User: The target is the tRNA threonylcarbamoyladenosine biosynthesis protein TsaE from Actinomycetota.

Target sequence: MAATMHTKGFSATMGCGRALAPLLAAGDVLLLSGDLGAGKTQLTKGIAEGLGVVEPITSPTFNILLVHEGRIPLYHFDLYRLDHAAQLEDLDYWATIEADGVAVVEWGDRFAEARPLDGIAVTLTIEGDDERCISLEPLGERGRELAEAWALACRGLEGVG

Starting binder: SNVERAEALLEAVAGTPLWERFHQVLNLYYHRGKWTAENGTDEQRRKLSDRIDITAARIKAAQ

Computed backbone of the complex, before any changes:
Amino acid sequence: MAATMHTKGFSATMGCGRALAPLLAAGDVLLLSGDLGAGKTQLTKGIAEGLGVVEPITSPTFNILLVHEGRIPLYHFDLYRLDHAAQLEDLDYWATIEADGVAVVEWGDRFAEARPLDGIAVTLTIEGDDERCISLEPLGERGRELAEAWALACRGLEGVG
Amino acid sequence: SNVERAEALLEAVAGTPLWERFHQVLNLYYHRGKWTAENGTDEQRRKLSDRIDITAARIKAAQ
């Protein structure tokens, strides 16, 4: 069952990310979609902060993949600059997202091949100057459990509707 | 160790055309190696070693 959250201000989007972090377990995957400026990196910042990552989070522009150490590893992918799905093999993408950490995949709708059996496809849509819509499409049973818990955890957060 | 192996592979591709293709995953293995050495299980370290083996073979085949 899909769910939708609305945020006002990047602090609210980051707050949703922080609320997700305690719910995450190794093997969880978030595929983030949305236009440039939709808040994908801000959501990822919130997740990273909630996991205890201390270094700054930026989009992994030319790096395509960054690894952050928190209470579990955070694998931060950005598929925007990949030209072909075959490049996922060069990144060891499938083995990595199923391993010992949590994967956040920006531009995760870039290739159908990147879509996991379990996870959440998250679409961020710009609704106004600082207003965003966060739509959750759960994938598989774990994705349904996680998406439901996440939406519940975000209720009542400042700037979230 | 997995860290030493990842570092060696990074050095092997540095300054070659293969760097653009492989440095991201080799950096991944470096960081996973550090984390699993301090926090991981023996199984997690062995699985990472297997991934490094596969990638090392791909680098060798691409040279």
């Amino acid at each position: 069952m899909a769910a939708t959250m609305h945020t006002k201000g990047f602090s609210a989007t980051m707050g949703c990310g922080r609320a997700l972090a305690p719910l995450l377990a190794a093997g969880d995957v978030l595929l983030l979609s949305g236009d440039l400026g939709a808040g994908k990196t801000q959501l990822t910042k919130g997740i990273a902060e909630g996991l205890g990552v201390v270094e700054p989070i930026t989009s992994p522009t030319f790096n395509i993949l960054l690894v952050h150490e928190g209470r579990i590893p955070l694998y931060h992918f950005d598929l925007y600059r990949l030209d072909h799905a075959a490049q996922l093999e060069d990144l060891d993408y499938w083995a990595t997202i199923e391993a010992d950490g949590v994967a956040v995949v920006e531009w995760g709708d870039r290739f159908a091949e990147a879509r996991p059996l379990d996870g959440i496809a998250v679409t961020l849509t710009i609704e106004g100057d600082d207003e965003r819509c966060i739509s959750l499409e759960p994938l598989g049973e774990r994705g349904r459990e996680l998406a439901e818990a996440w939406a519940l955890a975000c209720r009542g957060l400042e700037g979230v509707g | 160790s997995n860290v030493e192996r990842a570092e060696a592979l990074l050095e092997a591709v540095a300054g070659t055309p293969l760097w653009e293709r492989f440095h991201q995953v080799l950096n991944l293995y470096y960081h996973r190696g550090k984390w699993t050495a301090e926090n991981g299980t023996d199984e997690q370290r062995r699985k990472l070693s297997d991934r490094i083996d596969i990638t090392a073979a791909r680098i060798k085949a691409a040279q």

Reply: All structures and outcomes here are computed predictions, untested by experiment.

User: Will R51L let the binder engage the target more strongly?

Reply: No, it is predicted to bind far less strongly. R51, on binder helix 3, forms a salt bridge with target D92 and rests against A95. Leucine cannot pair with an acid, which may be why the mutant has no reliable placement.

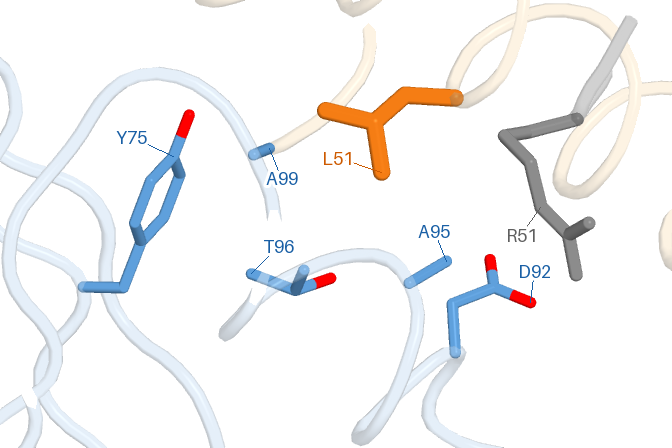
R51L near target D92 and A95, with the old side chain gray, the new one orange and target residues blue. The close-ups each come from a single predicted structure, whose polar contacts are dashed; the text follows the consensus of the predictions, so the two can differ.

User: What would you expect from Y29H?

Reply: Expect weaker binding. Y29, on binder helix 2, hydrogen-bonds to target D92, which the shorter histidine only grazes. Binder Q24 and L28 also lose touch with target I64 and V67, respectively.

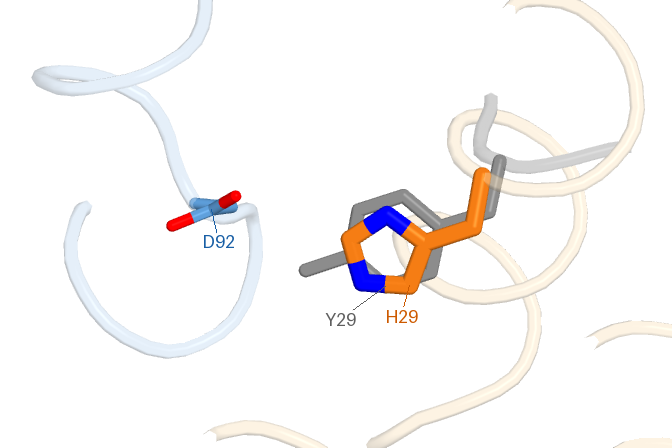
Y29H beside target D92.

User: Should R21Q be avoided?

Reply: Yes, predicted binding drops sharply. R21, on binder helix 2, lies against target D90 and forms a salt bridge with it. Glutamine is polar but uncharged, and no convincing complex emerges.

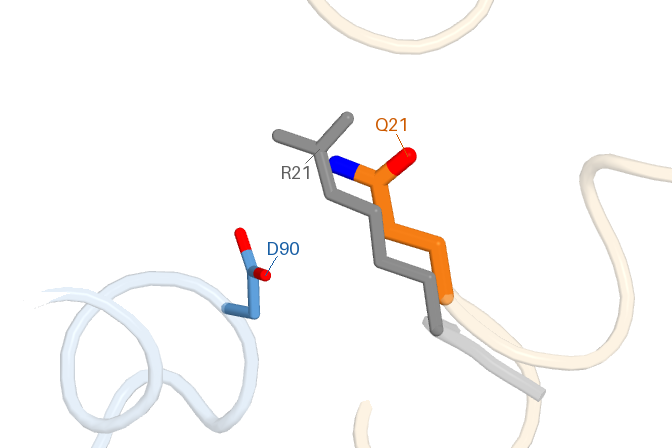
R21Q beside target D90.

User: Do E4A, T36L and R58K together bring about stronger binding?

Reply: Yes, much stronger in the predictions, making this mutant the baseline. Binder position 4, on helix 1, has no lasting target contact either way, while position 36, on helix 2, skims target D100 before and after. On helix 3, R58 bridges to target D90 and hydrogen-bonds to the E89 backbone, whereas lysine forms a salt bridge with E89. No single change can take the credit.

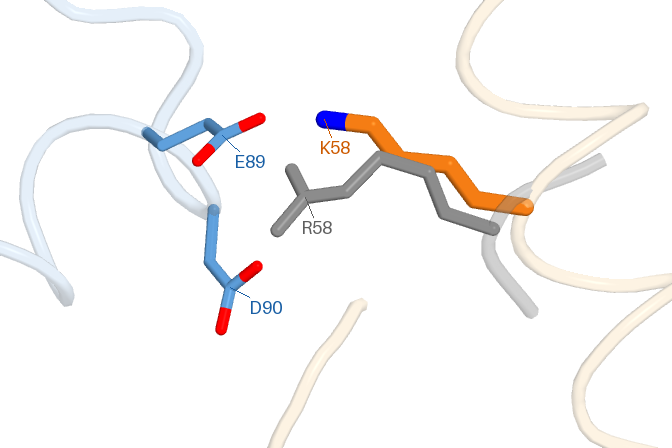
R58K with target E89 and D90.

User: Will R21M let the binder hold on more strongly?

Reply: No, the modelled hold is far weaker. Methionine is long and flexible like arginine but uncharged, and the salt bridge to target D90 gives way to no stable contact.

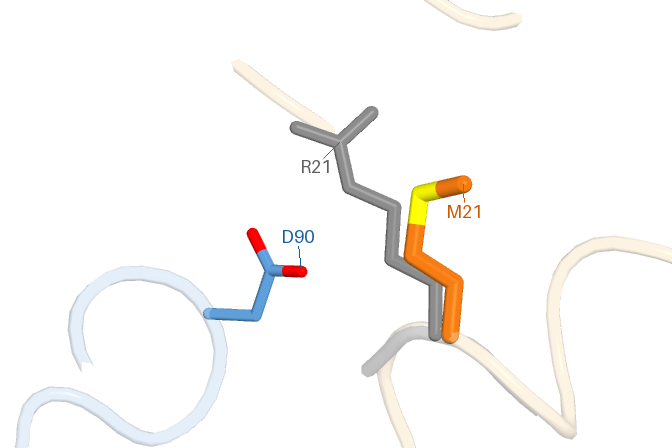
R21M near target D90.

User: What would you expect from R21D?

Reply: Expect much weaker binding, with no dependable docking position. Aspartate would face target D90 with a like charge, probably turning attraction into repulsion.

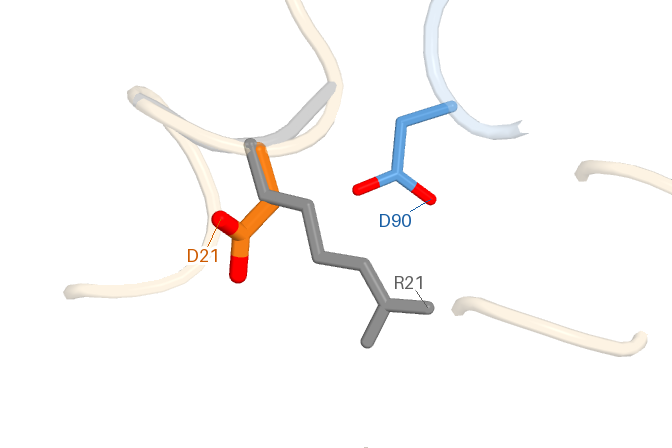
R21D laid onto the earlier design's pose, near target D90.

User: Should K58N be avoided?

Reply: Yes, computed binding falls steeply. The binder's lysine pairs with target E89, while the short, neutral asparagine finds no lasting partner. Charge and reach both seem useful here.

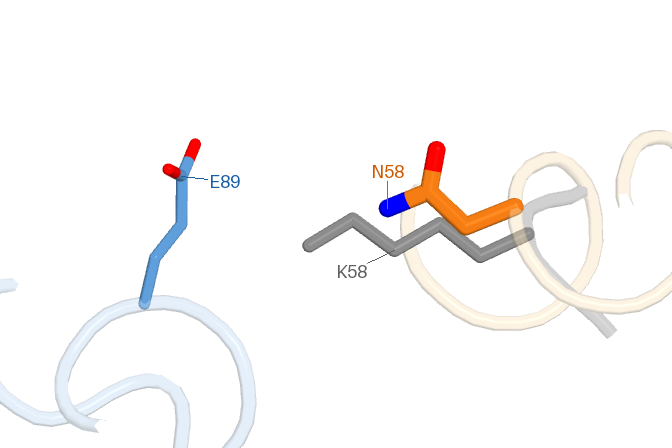
K58N near target E89.

User: Does Q24N bring about stronger binding than the baseline's?

Reply: No, predicted binding roughly matches the baseline, which keeps Q24. On binder helix 2, the glutamine touches target I64 and L91. The shorter asparagine retains only L91, suggesting that the I64 contact is dispensable.

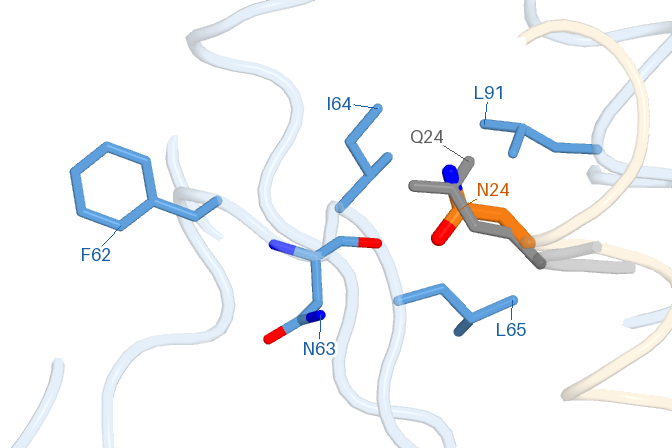
Q24N near target I64 and L91.

User: Will L28H let the binder engage more strongly?

Reply: No, far less strongly, by prediction. L28, on binder helix 2, nestles against target strand residues L65, V67 and Y75, plus helical T96. Histidine keeps the strand contacts but loses T96. Elsewhere, binder V25 leaves target D92 and binder Q44 gains a hydrogen bond to D100. A polar ring probably suits this largely hydrophobic patch poorly.

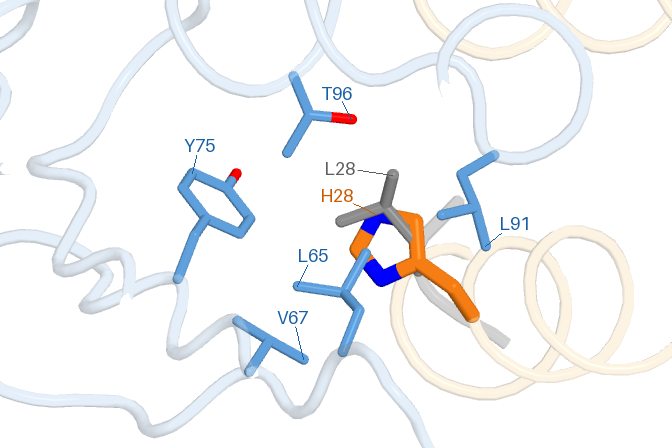
L28H among target L65, V67, Y75 and T96.

User: What would you expect from W35L?

Reply: Expect a large loss of binding. W35, on binder helix 2, spreads over target E69, I72 and P73, while leucine reaches only E69. The broad ring seems to cover surface that a smaller hydrophobic group cannot.

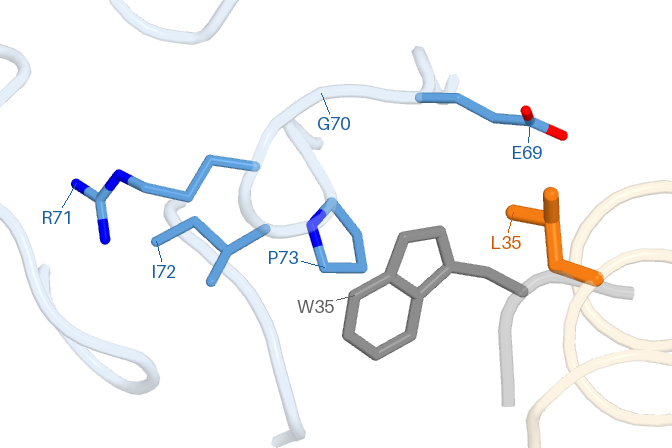
W35L with target E69, I72 and P73.

User: Should the combination of R21V, L28Q and K34E be avoided?

Reply: Yes, predicted binding plunges, and the pose becomes uncertain. The changes remove the binder's salt bridge to target D90, put a polar amide at the hydrophobic patch, and reverse a helix 2 charge that had no regular target partner. Their effects cannot be separated.

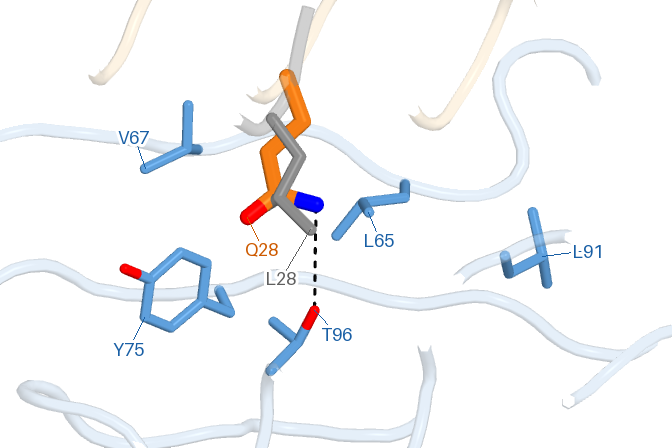
L28Q near target L65, V67, Y75 and T96.

User: Does R21H bring about stronger binding?

Reply: No, modelled binding weakens, though less than with the earlier replacements here. Histidine stays against target D90 with a hydrogen bond in place of the salt bridge, which may partly compensate. Binder Q44 also comes to touch target D100.

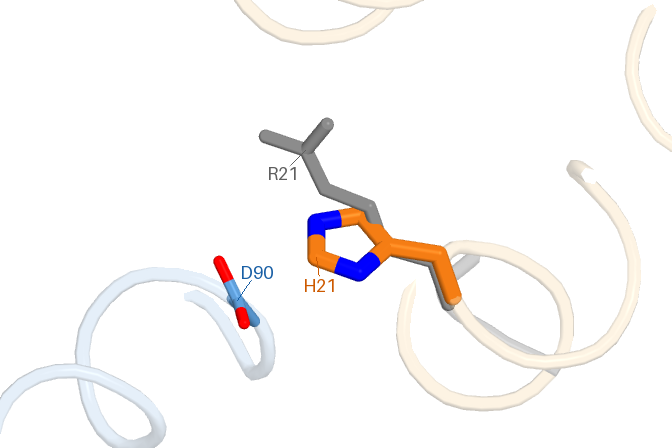
R21H beside target D90.

User: Will Y29R let the binder engage more strongly?

Reply: No, about as strongly in the predictions, so Y29 stays. Arginine replaces the hydrogen bond to target D92 with a salt bridge and adds a hydrogen bond to T96. Binder R32 gains contact with target E69, while binder V25 loses D92. With the histidine result, this suggests that position 29 needs to reach and bond to D92, with or without a charge.

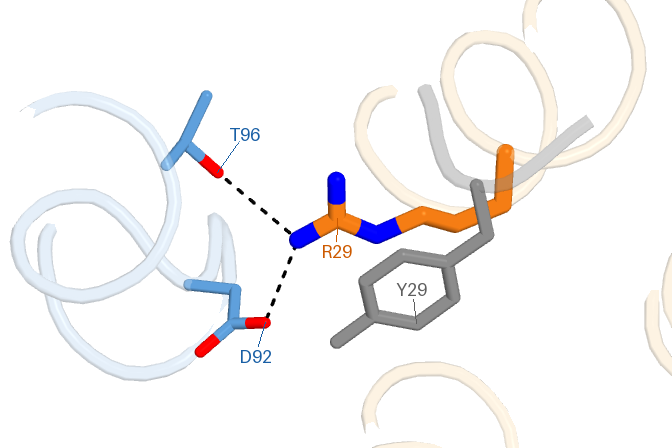
Y29R with target D92 and T96.

User: What would you expect from V25I, Y29D and R32Y together?

Reply: Expect far weaker binding and no trustworthy pose. On binder helix 2, V25 touches target L91 and D92, Y29 bonds to D92, and R32 hydrogen-bonds to Y75 and pairs with D100. The mutant enlarges the valine, sets an acid opposite D92 and removes the charge facing D100. Worse electrostatics is plausible, but no change is isolated.

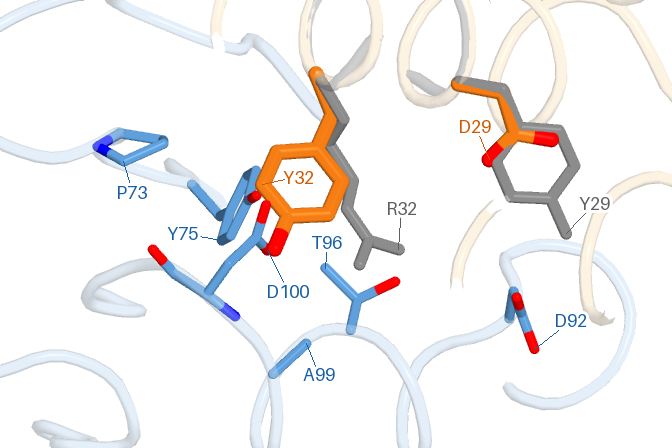
R32Y and Y29D laid onto the earlier design's pose, near target Y75, D92 and D100.

User: Should L36A be avoided?

Reply: Yes, predicted binding drops. The binder's leucine only brushes target D100; alanine loses that touch, while binder Q44 gains one with D100. Such marginal contacts do not explain the decline.

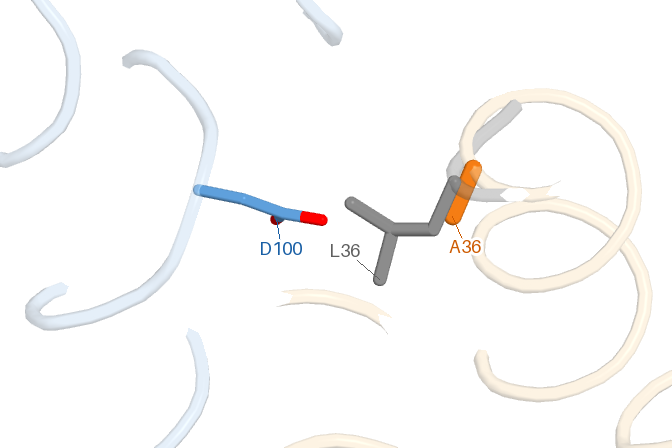
L36A near target D100.

User: Does R21F bring about stronger binding?

Reply: No, computed binding weakens greatly. Phenylalanine offers bulk without a charge or hydrogen-bond donor, and keeps no hold on target D90. Binder V25 also parts from target D92.

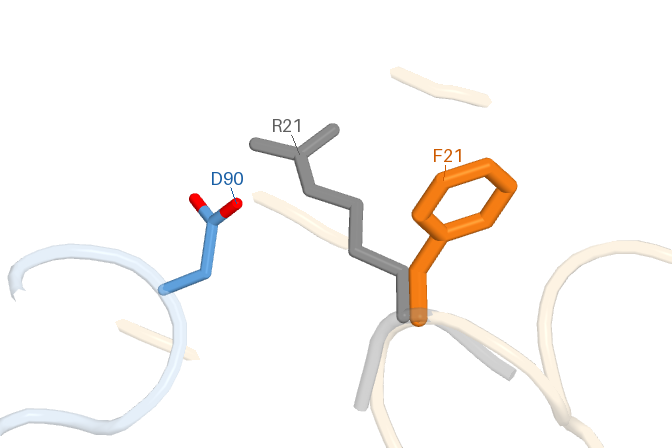
R21F near target D90.

User: Will L36V let the binder engage more strongly?

Reply: Yes, it is predicted to bind more strongly and becomes the baseline. Valine gives up the faint touch on target D100, but binder Q44 gains a hydrogen bond to D100 and binder R51 meets target T96. Since alanine also loses that touch yet fares worse, valine's intermediate size may help indirectly, perhaps by settling helix 3.

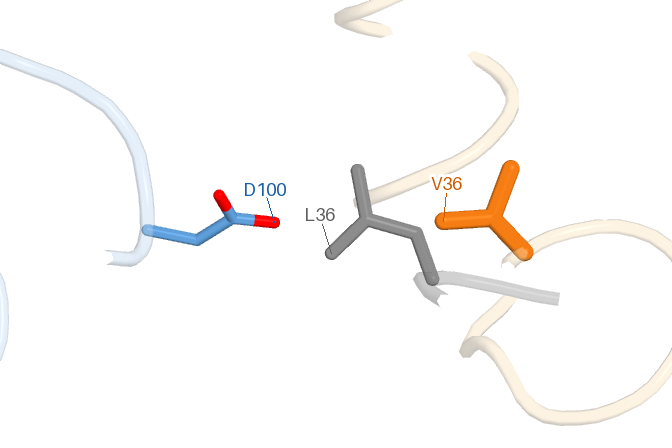
L36V near target D100.

User: What would you expect from R21N?

Reply: Expect much weaker binding. The short, neutral asparagine loses arginine's grip on target D90. Binder F22 also leaves D90, and binder R32 loses target P73 and its salt bridge to E69. New contacts from binder L28, H31 and W35 to target T96, V67 and I72, respectively, evidently do not compensate.

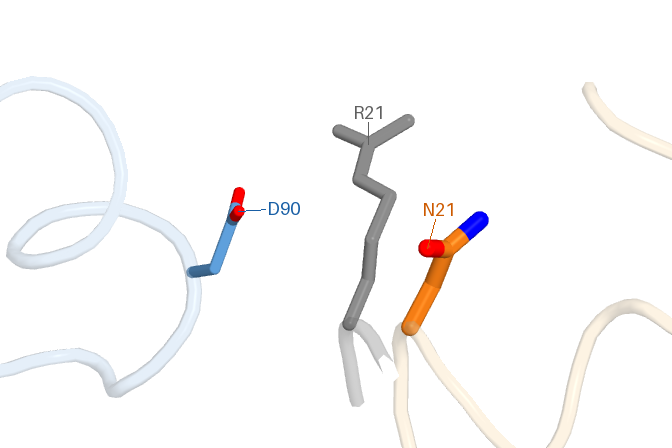
R21N near target D90.

User: Should V25R be avoided?

Reply: No, it boosts predicted binding and becomes the baseline. In the preceding baseline, V25 touches only target L91. Arginine instead forms a salt bridge with D92 and hydrogen-bonds to the backbone of E89 and D90, a natural fit for this acidic stretch. Binder L28 gains target T96, while binder F22, Y29 and R51 lose some contact with target D90, D92 and T96, respectively.

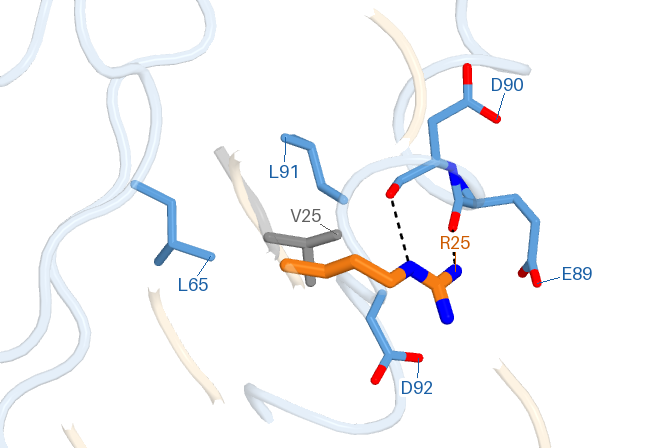
V25R with target E89, D90, L91 and D92.

User: Which design is best overall?

Reply: The baseline carrying E4A, V25R, T36V (by way of leucine) and R58K. It is predicted to bind far more strongly than the starting binder, with a confidently modelled interface.

Final sequence: SNVARAEALLEAVAGTPLWERFHQRLNLYYHRGKWVAENGTDEQRRKLSDRIDITAAKIKAAQ

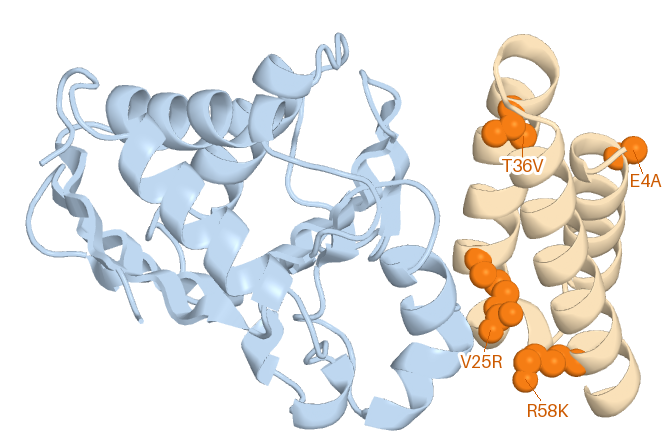
The whole final complex, with the target pale blue, the binder pale orange and side chains that differ from the start as orange spheres.

User: What does this target want from a binder?

Reply: The predictions favor long, positively charged side chains facing its acids: binder R21 at target D90, R25 and R51 at D92, and K58 at E89. Binder R32 pairs with target E69 and D100, though it is never varied alone. Position 29 takes tyrosine or arginine to bond with D92.

Alongside these charges, the predictions favor leucine at binder position 28, against target L65, V67 and Y75, and the broad tryptophan at 35, near E69. Position 24 tolerates glutamine or asparagine, and at 36 valine outdoes leucine and alanine despite having no lasting target contact.

The changes to avoid, by these predictions, are replacing R21, removing the charge at 51 or 58, setting acids opposite the target's acids, making position 28 polar, and shrinking 29 or 35.